# A nanobody against an antirestriction protein

The antirestriction protein of Pseudomonadota studied here ends in an aspartate, which offered a 113-residue nanobody a negative charge beside a largely helical surface.

Target sequence: MSNINVETEYPIITVQRVEDDKRMDFLPSALGADYLYGERLIFSWLRELSNDYQGGYWHYYWLSNGAFYMAPDISSKLRLVWANNFFDGEMSADAAGIVATLYGLNHLSSITHSDMLIERYHGLCQHVGHHPESSLIWRAID

Starting nanobody: DVQLQASGGGSVQAGGSLRLSCVASQNLPSFYILGWYRQVPGSQRERVALIASDLTIYAGSVEGRFTISRDNAKNSIYLQMNNLKPEDSAVYYCRAKSVWAYWGQGTQVTVSS

Folding the sequences together gives this model.
Amino acid sequence: MSNINVETEYPIITVQRVEDDKRMDFLPSALGADYLYGERLIFSWLRELSNDYQGGYWHYYWLSNGAFYMAPDISSKLRLVWANNFFDGEMSADAAGIVATLYGLNHLSSITHSDMLIERYHGLCQHVGHHPESSLIWRAID
Amino acid sequence: DVQLQASGGGSVQAGGSLRLSCVASQNLPSFYILGWYRQVPGSQRERVALIASDLTIYAGSVEGRFTISRDNAKNSIYLQMNNLKPEDSAVYYCRAKSVWAYWGQGTQVTVSS
Repeated sequence: MSNINVETEYPIITVQRVEDDKRMDFLPSALGADYLYGERLIFSWLRELSNDYQGGYWHYYWLSNGAFYMAPDISSKLRLVWANNFFDGEMSADAAGIVATLYGLNHLSSITHSDMLIERYHGLCQHVGHHPESSLIWRAID
Repeated sequence: DVQLQASGGGSVQAGGSLRLSCVASQNLPSFYILGWYRQVPGSQRERVALIASDLTIYAGSVEGRFTISRDNAKNSIYLQMNNLKPEDSAVYYCRAKSVWAYWGQGTQVTVSS
């Protein structure tokens, strides 16, 4: 008997870091036609959220569900503060990158009305459900 | 578009209980942030409780007294409010959010001393 009707609220999602030789294709594939603006939005959101962020190199990640995120190459935790939802907390650079990517996707989706970006926002949120810092991420994007 | 219908408000004496319900017009996947917010006239709407995936998060002022839950079969979100205090009096709104936020119309809770 198949168990296809047993609900799994969190499908298993794997994360694949994008290798150096594939980086040039990443942003156009992930963000679509407005990828230069989308990239600037993501960086700007992290800068707005964290005084600890000073720029630098970012890693790119594909998720097995077709979503993506990017995160700064920083080993220390970042403090994020957002007055609109009263968030103030410290998280890994990986979690902070997810937060910035979600804010950037929301922002770009509101301008472009892209179904692809909306679906990728949803897919990244599915990943948040399995993330070790999920509570911080949910609070930060509320 | 998601439509949300909140109900279950009313008047109750301090120390009493109420259960709020919010019915969504469609299934809400587990990655939606679902929540209850409340507002007193002249104040900002404040977060009371969230549920996302299996994680629940509460405002400090209600922790231990309020419980948020969901029933996916009924497309419903609940807020069980116990040991109510006069300061819990407000209009309570449910919200479902992913890319966009969708709000219910609100239901009044009034707690008398």

No binding was measured, and every structure and outcome below was computed. Numbering runs sequentially along each chain rather than by antibody convention.

In the starting model, the target's terminal Asp142 formed salt bridges with the nanobody's Arg47 and Arg95 and a hydrogen bond with its Tyr37. The binder's CDR1 and CDR2 loops lay against target Trp138, and CDR3 reached target Tyr121. Each mutant was built on the current lead, initially this design, and compared with it.

## Serine 53 to alanine

The binder's Ser53, in CDR2, grazed target Gly129 and Trp138. With alanine in place, predicted binding was weaker. Ala53 brushed target Tyr10 and Gly129, while binder Ser98 lost its hydrogen bond to target His122. Removing the hydroxyl may have subtly altered how the nanobody sat.

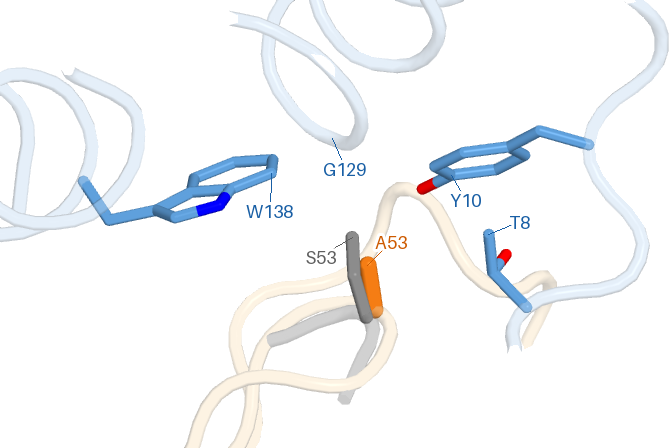
Serine 53 to alanine near target Tyr10, Gly129 and Trp138, with the old side chain gray, the new one orange and target residues blue. Here and below, any dashes link polar atoms that lie close in one sampled model; the discussion ignores those that don't recur across predictions.

## Phenylalanine 31 to glycine

Phe31, in CDR1, rested on target His122, Cys125 and Gln126. The glycine mutant was judged a probably poorer binder. Gly31 only skimmed target Cys125 and Trp138, so deleting the ring likely left this helical patch uncovered.

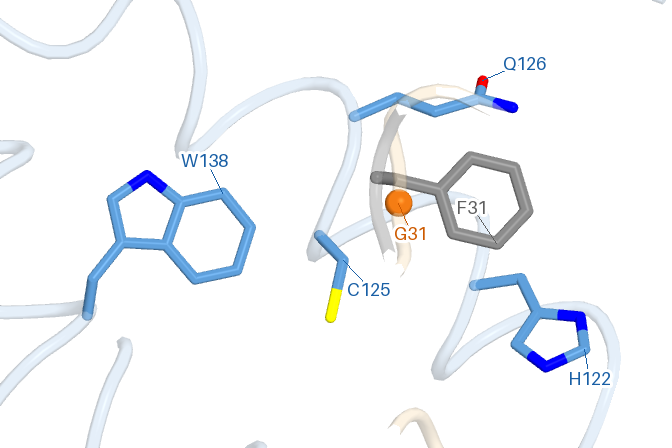
Phenylalanine 31 to glycine near target His122, Cys125, Gln126 and Trp138.

## Phenylalanine 31 to leucine, isoleucine 57 to leucine, serine 98 to tyrosine

Besides Phe31, these edits replaced Ile57 of CDR2, which lay against target Arg139, and Ser98 of CDR3, which hydrogen-bonded to target Tyr121 and His122. The model suggested that they greatly hindered recognition. No reliable binding arrangement emerged, and no single edit could be blamed.

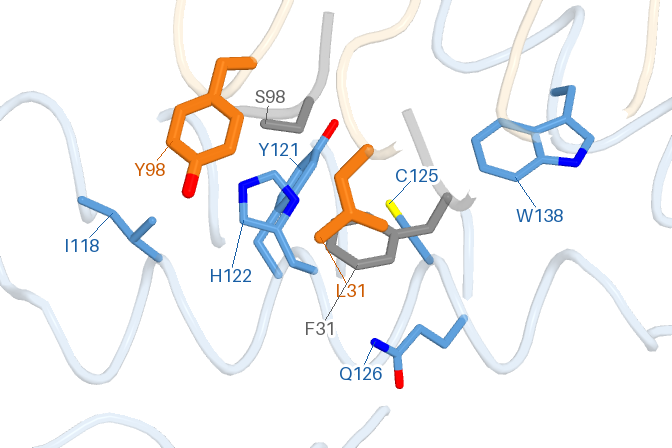
Phenylalanine 31 to leucine and serine 98 to tyrosine near target Tyr121, His122 and Cys125.

## Leucine 55 to phenylalanine

Leu55, in CDR2, leaned on target Ser135. The computed result was a large loss relative to the current lead. Phe55 additionally reached target Trp138 and Arg139, but binder Lys97 lost its hydrogen bond to target Tyr121. The larger ring perhaps gained local contact at the expense of the overall fit.

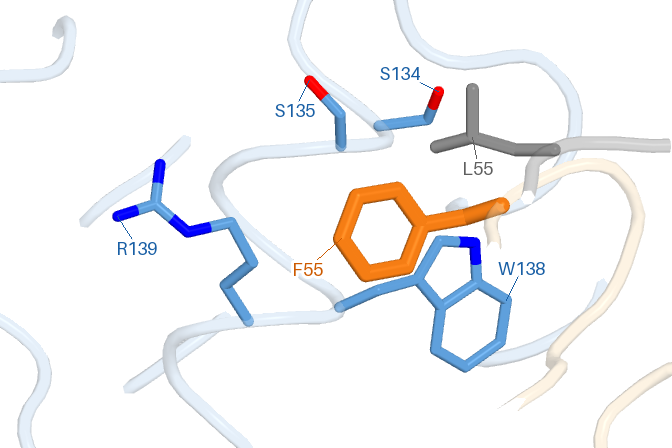
Leucine 55 to phenylalanine near target Ser135, Trp138 and Arg139.

## Serine 53 to proline, aspartate 54 to glutamate, arginine 95 to phenylalanine

Ser53 touched the target lightly, neighboring Asp54 made no lasting contact, and Arg95 of CDR3 paired with target Asp142. The predicted effect was severely detrimental, and the mutant could not be placed with confidence. Losing the salt bridge was a plausible cause, although proline could also have distorted CDR2.

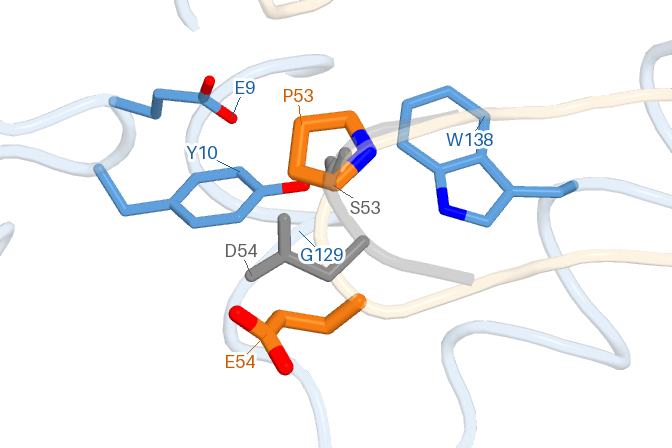
Serine 53 to proline and aspartate 54 to glutamate, overlaid on the current lead's pose near target Tyr10, Gly129 and Trp138.

## Phenylalanine 31 to tyrosine, leucine 55 to serine, lysine 97 to phenylalanine

Phe31 covered the patch around target Cys125, Leu55 met target Ser135, and Lys97 of CDR3 hydrogen-bonded to target Tyr121 while lying against Asp142. Modelled binding deteriorated sharply, leaving no dependable complex. Removing a positive charge near the acidic terminus may have contributed, but that edit was not tested alone.

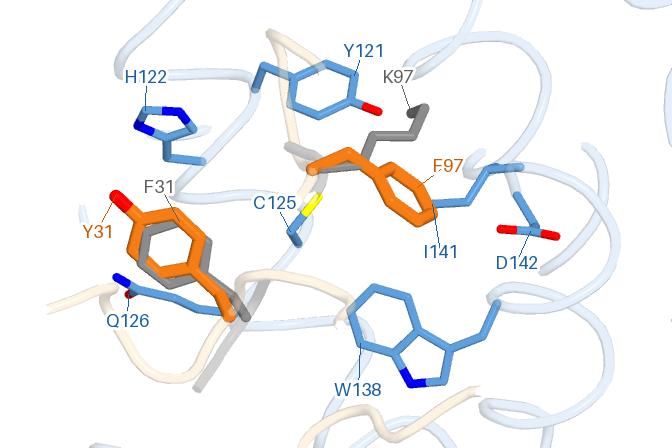
Phenylalanine 31 to tyrosine and lysine 97 to phenylalanine, overlaid on the current lead's pose near target Tyr121, His122 and Asp142.

## Lysine 97 to arginine

This edit kept the charge of the residue spanning target Tyr121 and Asp142. With arginine in place, binding was predicted to be weaker. Arg97 retained the bond to Tyr121 and added one to the backbone of target Ile141, but stopped packing against Asp142. Charge alone seemed insufficient, and the broader guanidinium group may have fitted less well.

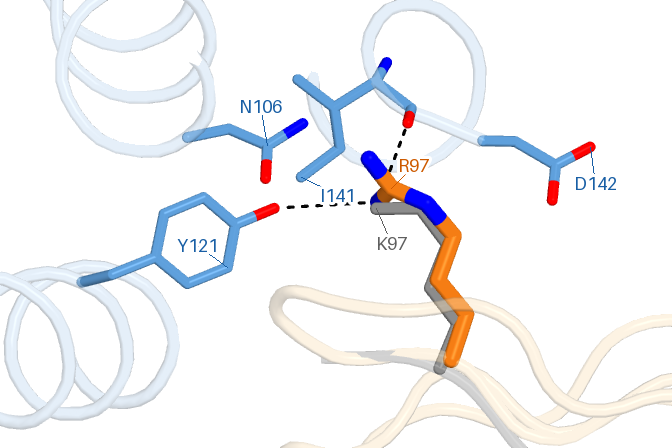
Lysine 97 to arginine near target Tyr121, Ile141 and Asp142.

## Serine 53 to threonine

Threonine added a methyl group where Ser53 grazed target Gly129 and Trp138. The model marked this mutant as a likely weaker binder. Thr53 made the same faint contacts, which left the loss unexplained.

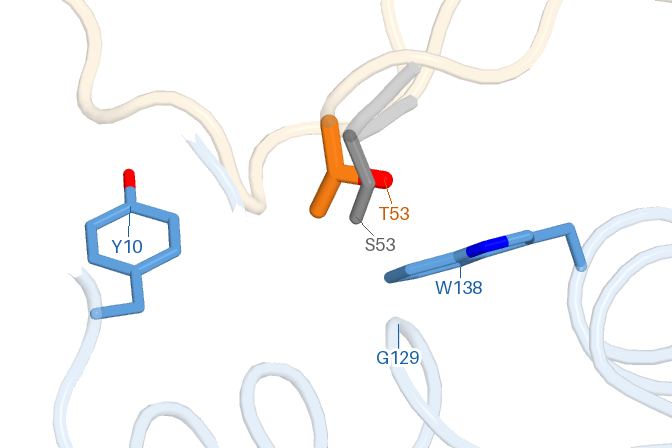
Serine 53 to threonine near target Tyr10, Gly129 and Trp138.

## Isoleucine 57 to tryptophan

Ile57 lay against target Arg139. The calculations suggested that tryptophan strongly impaired recognition. Trp57 still met Arg139, but binder Leu55 left target Ser135 and binder Val99 lost its backbone hydrogen bond to target Asn106. An indole can stack well on arginine, yet here its bulk probably disturbed the surrounding fit.

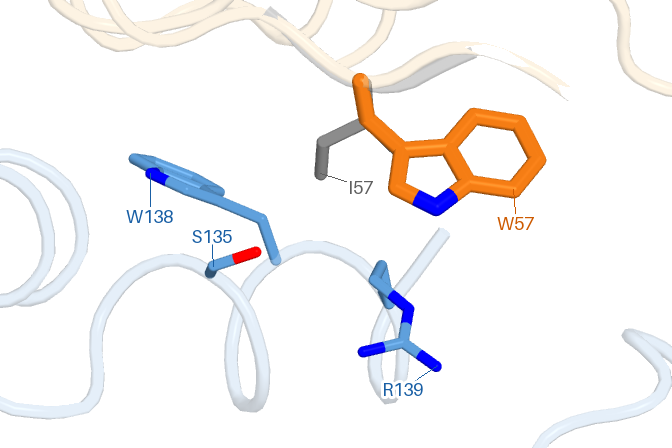
Isoleucine 57 to tryptophan near target Ser135, Trp138 and Arg139.

## Alanine 52 to glutamine

Ala52, in CDR2, pressed against target Trp138. The predicted result was a steep loss, with no credible docked structure. A space suited to a methyl group probably could not hold a longer, polar side chain.

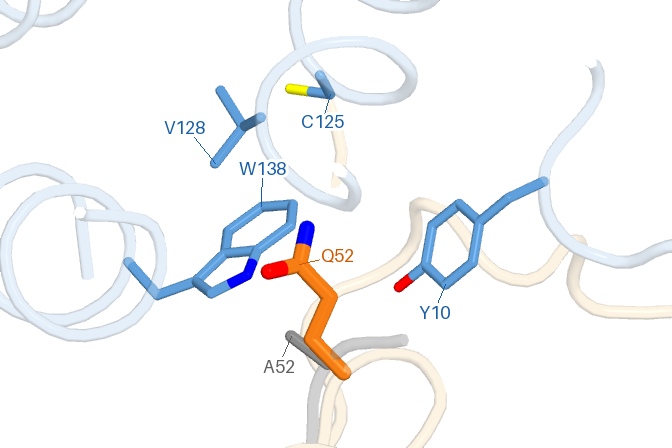
Alanine 52 to glutamine, overlaid on the current lead's pose near target Cys125, Val128 and Trp138.

## Serine 30 to lysine

Ser30, in CDR1, had no persistent partner on the target. The effect of lysine on predicted binding was favorable, and this mutant became the current lead. Lys30 also made no lasting contact, although binder Ile33 now packed against target Asp142. Long-range attraction to acidic target residues such as Glu7 and Glu9 was possible, but the contacts did not establish it.

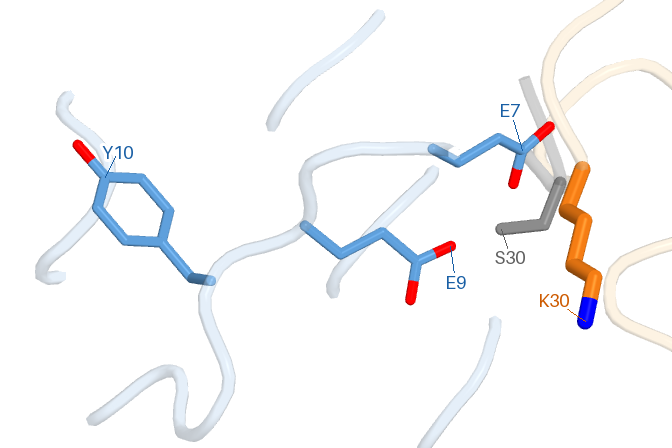
Serine 30 to lysine near target Glu7, Glu9 and Tyr10.

## Serine 53 to glycine

In the lead carrying Lys30, Ser53 still brushed target Gly129 and Trp138. Computed binding fell markedly after this edit. Gly53 grazed only Trp138 and the nanobody shifted, separating its Ile33 from target Asp142 and its Gln44 from target Phe86. Since alanine and threonine had also fared worse, serine's particular size and hydroxyl may have helped shape CDR2.

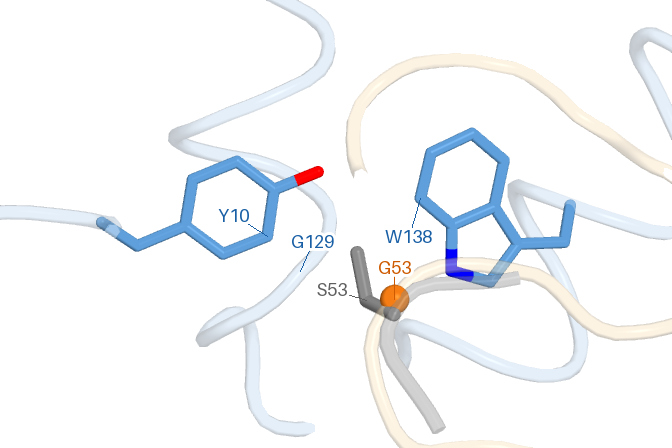
Serine 53 to glycine near target Tyr10, Gly129 and Trp138.

## Asparagine 27 to aspartate, serine 53 to glutamine, serine 98 to proline

Asn27 of CDR1 had no regular target contact, Ser53 had only faint ones, and the backbone of Ser98 hydrogen-bonded to target Tyr121. With these edits, predicted binding was much weaker. Asp27 remained unengaged, Gln53 packed against target Gly129 and Trp138, Pro98 met target His122, and binder Val99 and Trp100 gained contacts. The added packing may not have repaid the lost backbone bond, though the edits' effects were inseparable.

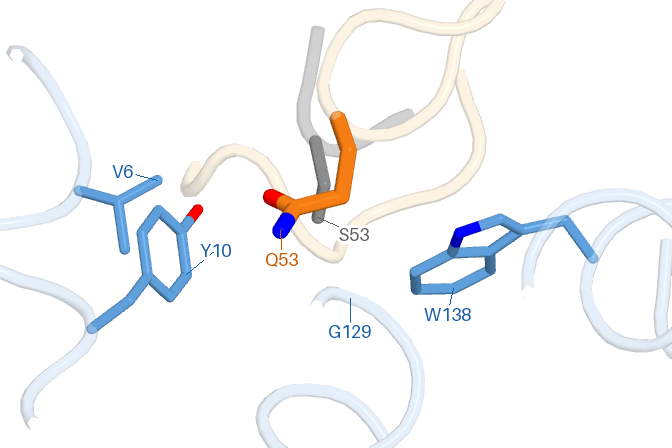
Serine 53 to glutamine near target Tyr10, Gly129 and Trp138.

## Leucine 28 to phenylalanine, proline 29 to glycine, phenylalanine 31 to isoleucine

Of these CDR1 residues, only Phe31 consistently touched the target, at His122, Cys125 and Gln126. The mutant was predicted to be a far poorer binder. Ile31 kept the same partners and the other two positions gained none, so the contacts offered no explanation. Glycine might have loosened the loop.

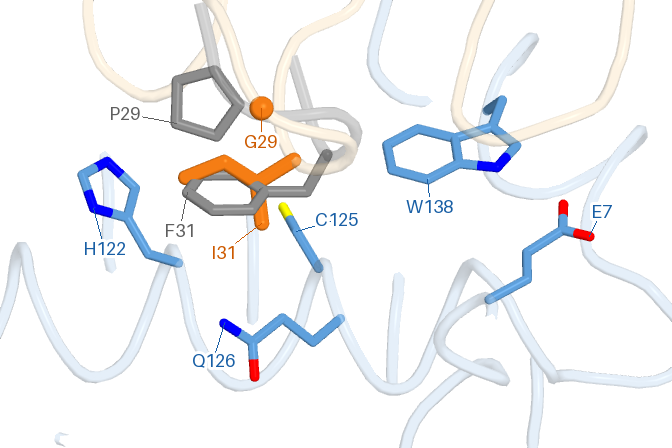
Phenylalanine 31 to isoleucine and proline 29 to glycine near target His122, Cys125 and Gln126.

## Leucine 28 to isoleucine, leucine 50 to isoleucine, tryptophan 100 to phenylalanine

Leu28 made no stable target contact, Leu50 of CDR2 flanked target Asp142, and Trp100 of CDR3 rested on target Ser110. The model suggested that together the edits enhanced recognition, and all were carried into the current lead. Ile28 stayed unengaged, Ile50 still flanked Asp142, and Phe100 just brushed target Ile118. Binder Tyr37 now packed against Asp142, while Lys97 lost its bond to target Tyr121. A snugger fit around the terminus may have helped, but no edit could be credited individually.

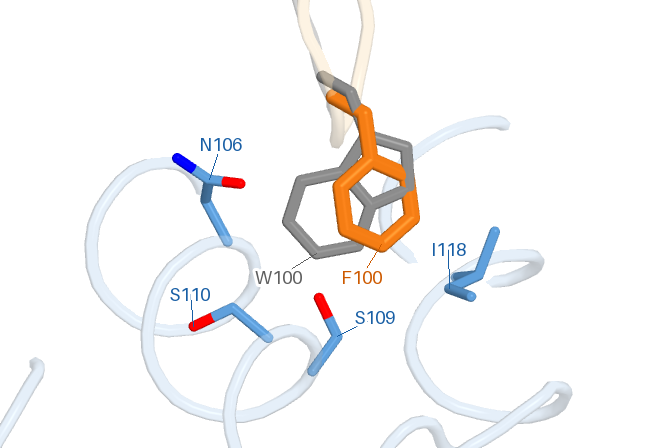
Tryptophan 100 to phenylalanine near target Asn106, Ser110 and Ile118.

## Isoleucine 33 to valine, isoleucine 50 to tyrosine, arginine 95 to isoleucine

All three residues met target Asp142: Ile33 and Ile50 by packing, Arg95 through a salt bridge. Ile33, in CDR1, also touched target Trp138 and Ile141. The computed result was a heavy loss, without a trustworthy binding mode. Lost charge pairing, crowding by tyrosine or reduced packing could each have contributed.

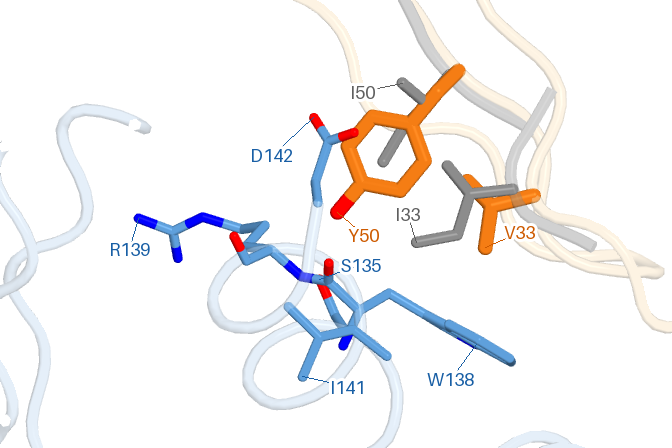
Isoleucine 33 to valine and isoleucine 50 to tyrosine, overlaid on the current lead's pose near target Trp138, Ile141 and Asp142.

## What the predictions favored

The best design combined leucine 28 to isoleucine, serine 30 to lysine, leucine 50 to isoleucine and tryptophan 100 to phenylalanine. Its interface was confidently modelled, and its predicted binding far exceeded that of the start.

Final nanobody: DVQLQASGGGSVQAGGSLRLSCVASQNIPKFYILGWYRQVPGSQRERVAIIASDLTIYAGSVEGRFTISRDNAKNSIYLQMNNLKPEDSAVYYCRAKSVFAYWGQGTQVTVSS

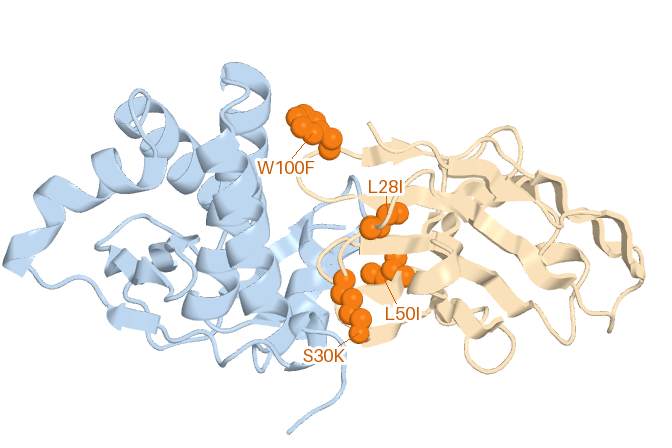
The final complex, with the target pale blue, the binder pale orange and side chains that differ from the start as orange spheres.

The predictions favored surrounding target Asp142 with the binder's positive Arg47 and Arg95, hydrogen-bonding Tyr37 and aliphatic Ile33 and Ile50, with Lys97 bonding to the adjacent Ile141 backbone. Elsewhere they favored binder Phe31 over the target's Cys125 patch, small Ala52 against Trp138, and moderately sized Leu55 and Ile57 along Ser135 and Arg139. Binder Ser98 supplied hydrogen bonds to target Tyr121 and His122, and Val99 packed against Ile118 and Tyr121. Serine was preferred at binder position 53 and lysine at 30, despite little direct contact.

The models argued against added bulk at binder positions 52, 55 and 57, glycine at 31, and arginine at 97. Replacing Arg95 or Ser98 also looked risky, although both were changed only alongside other edits.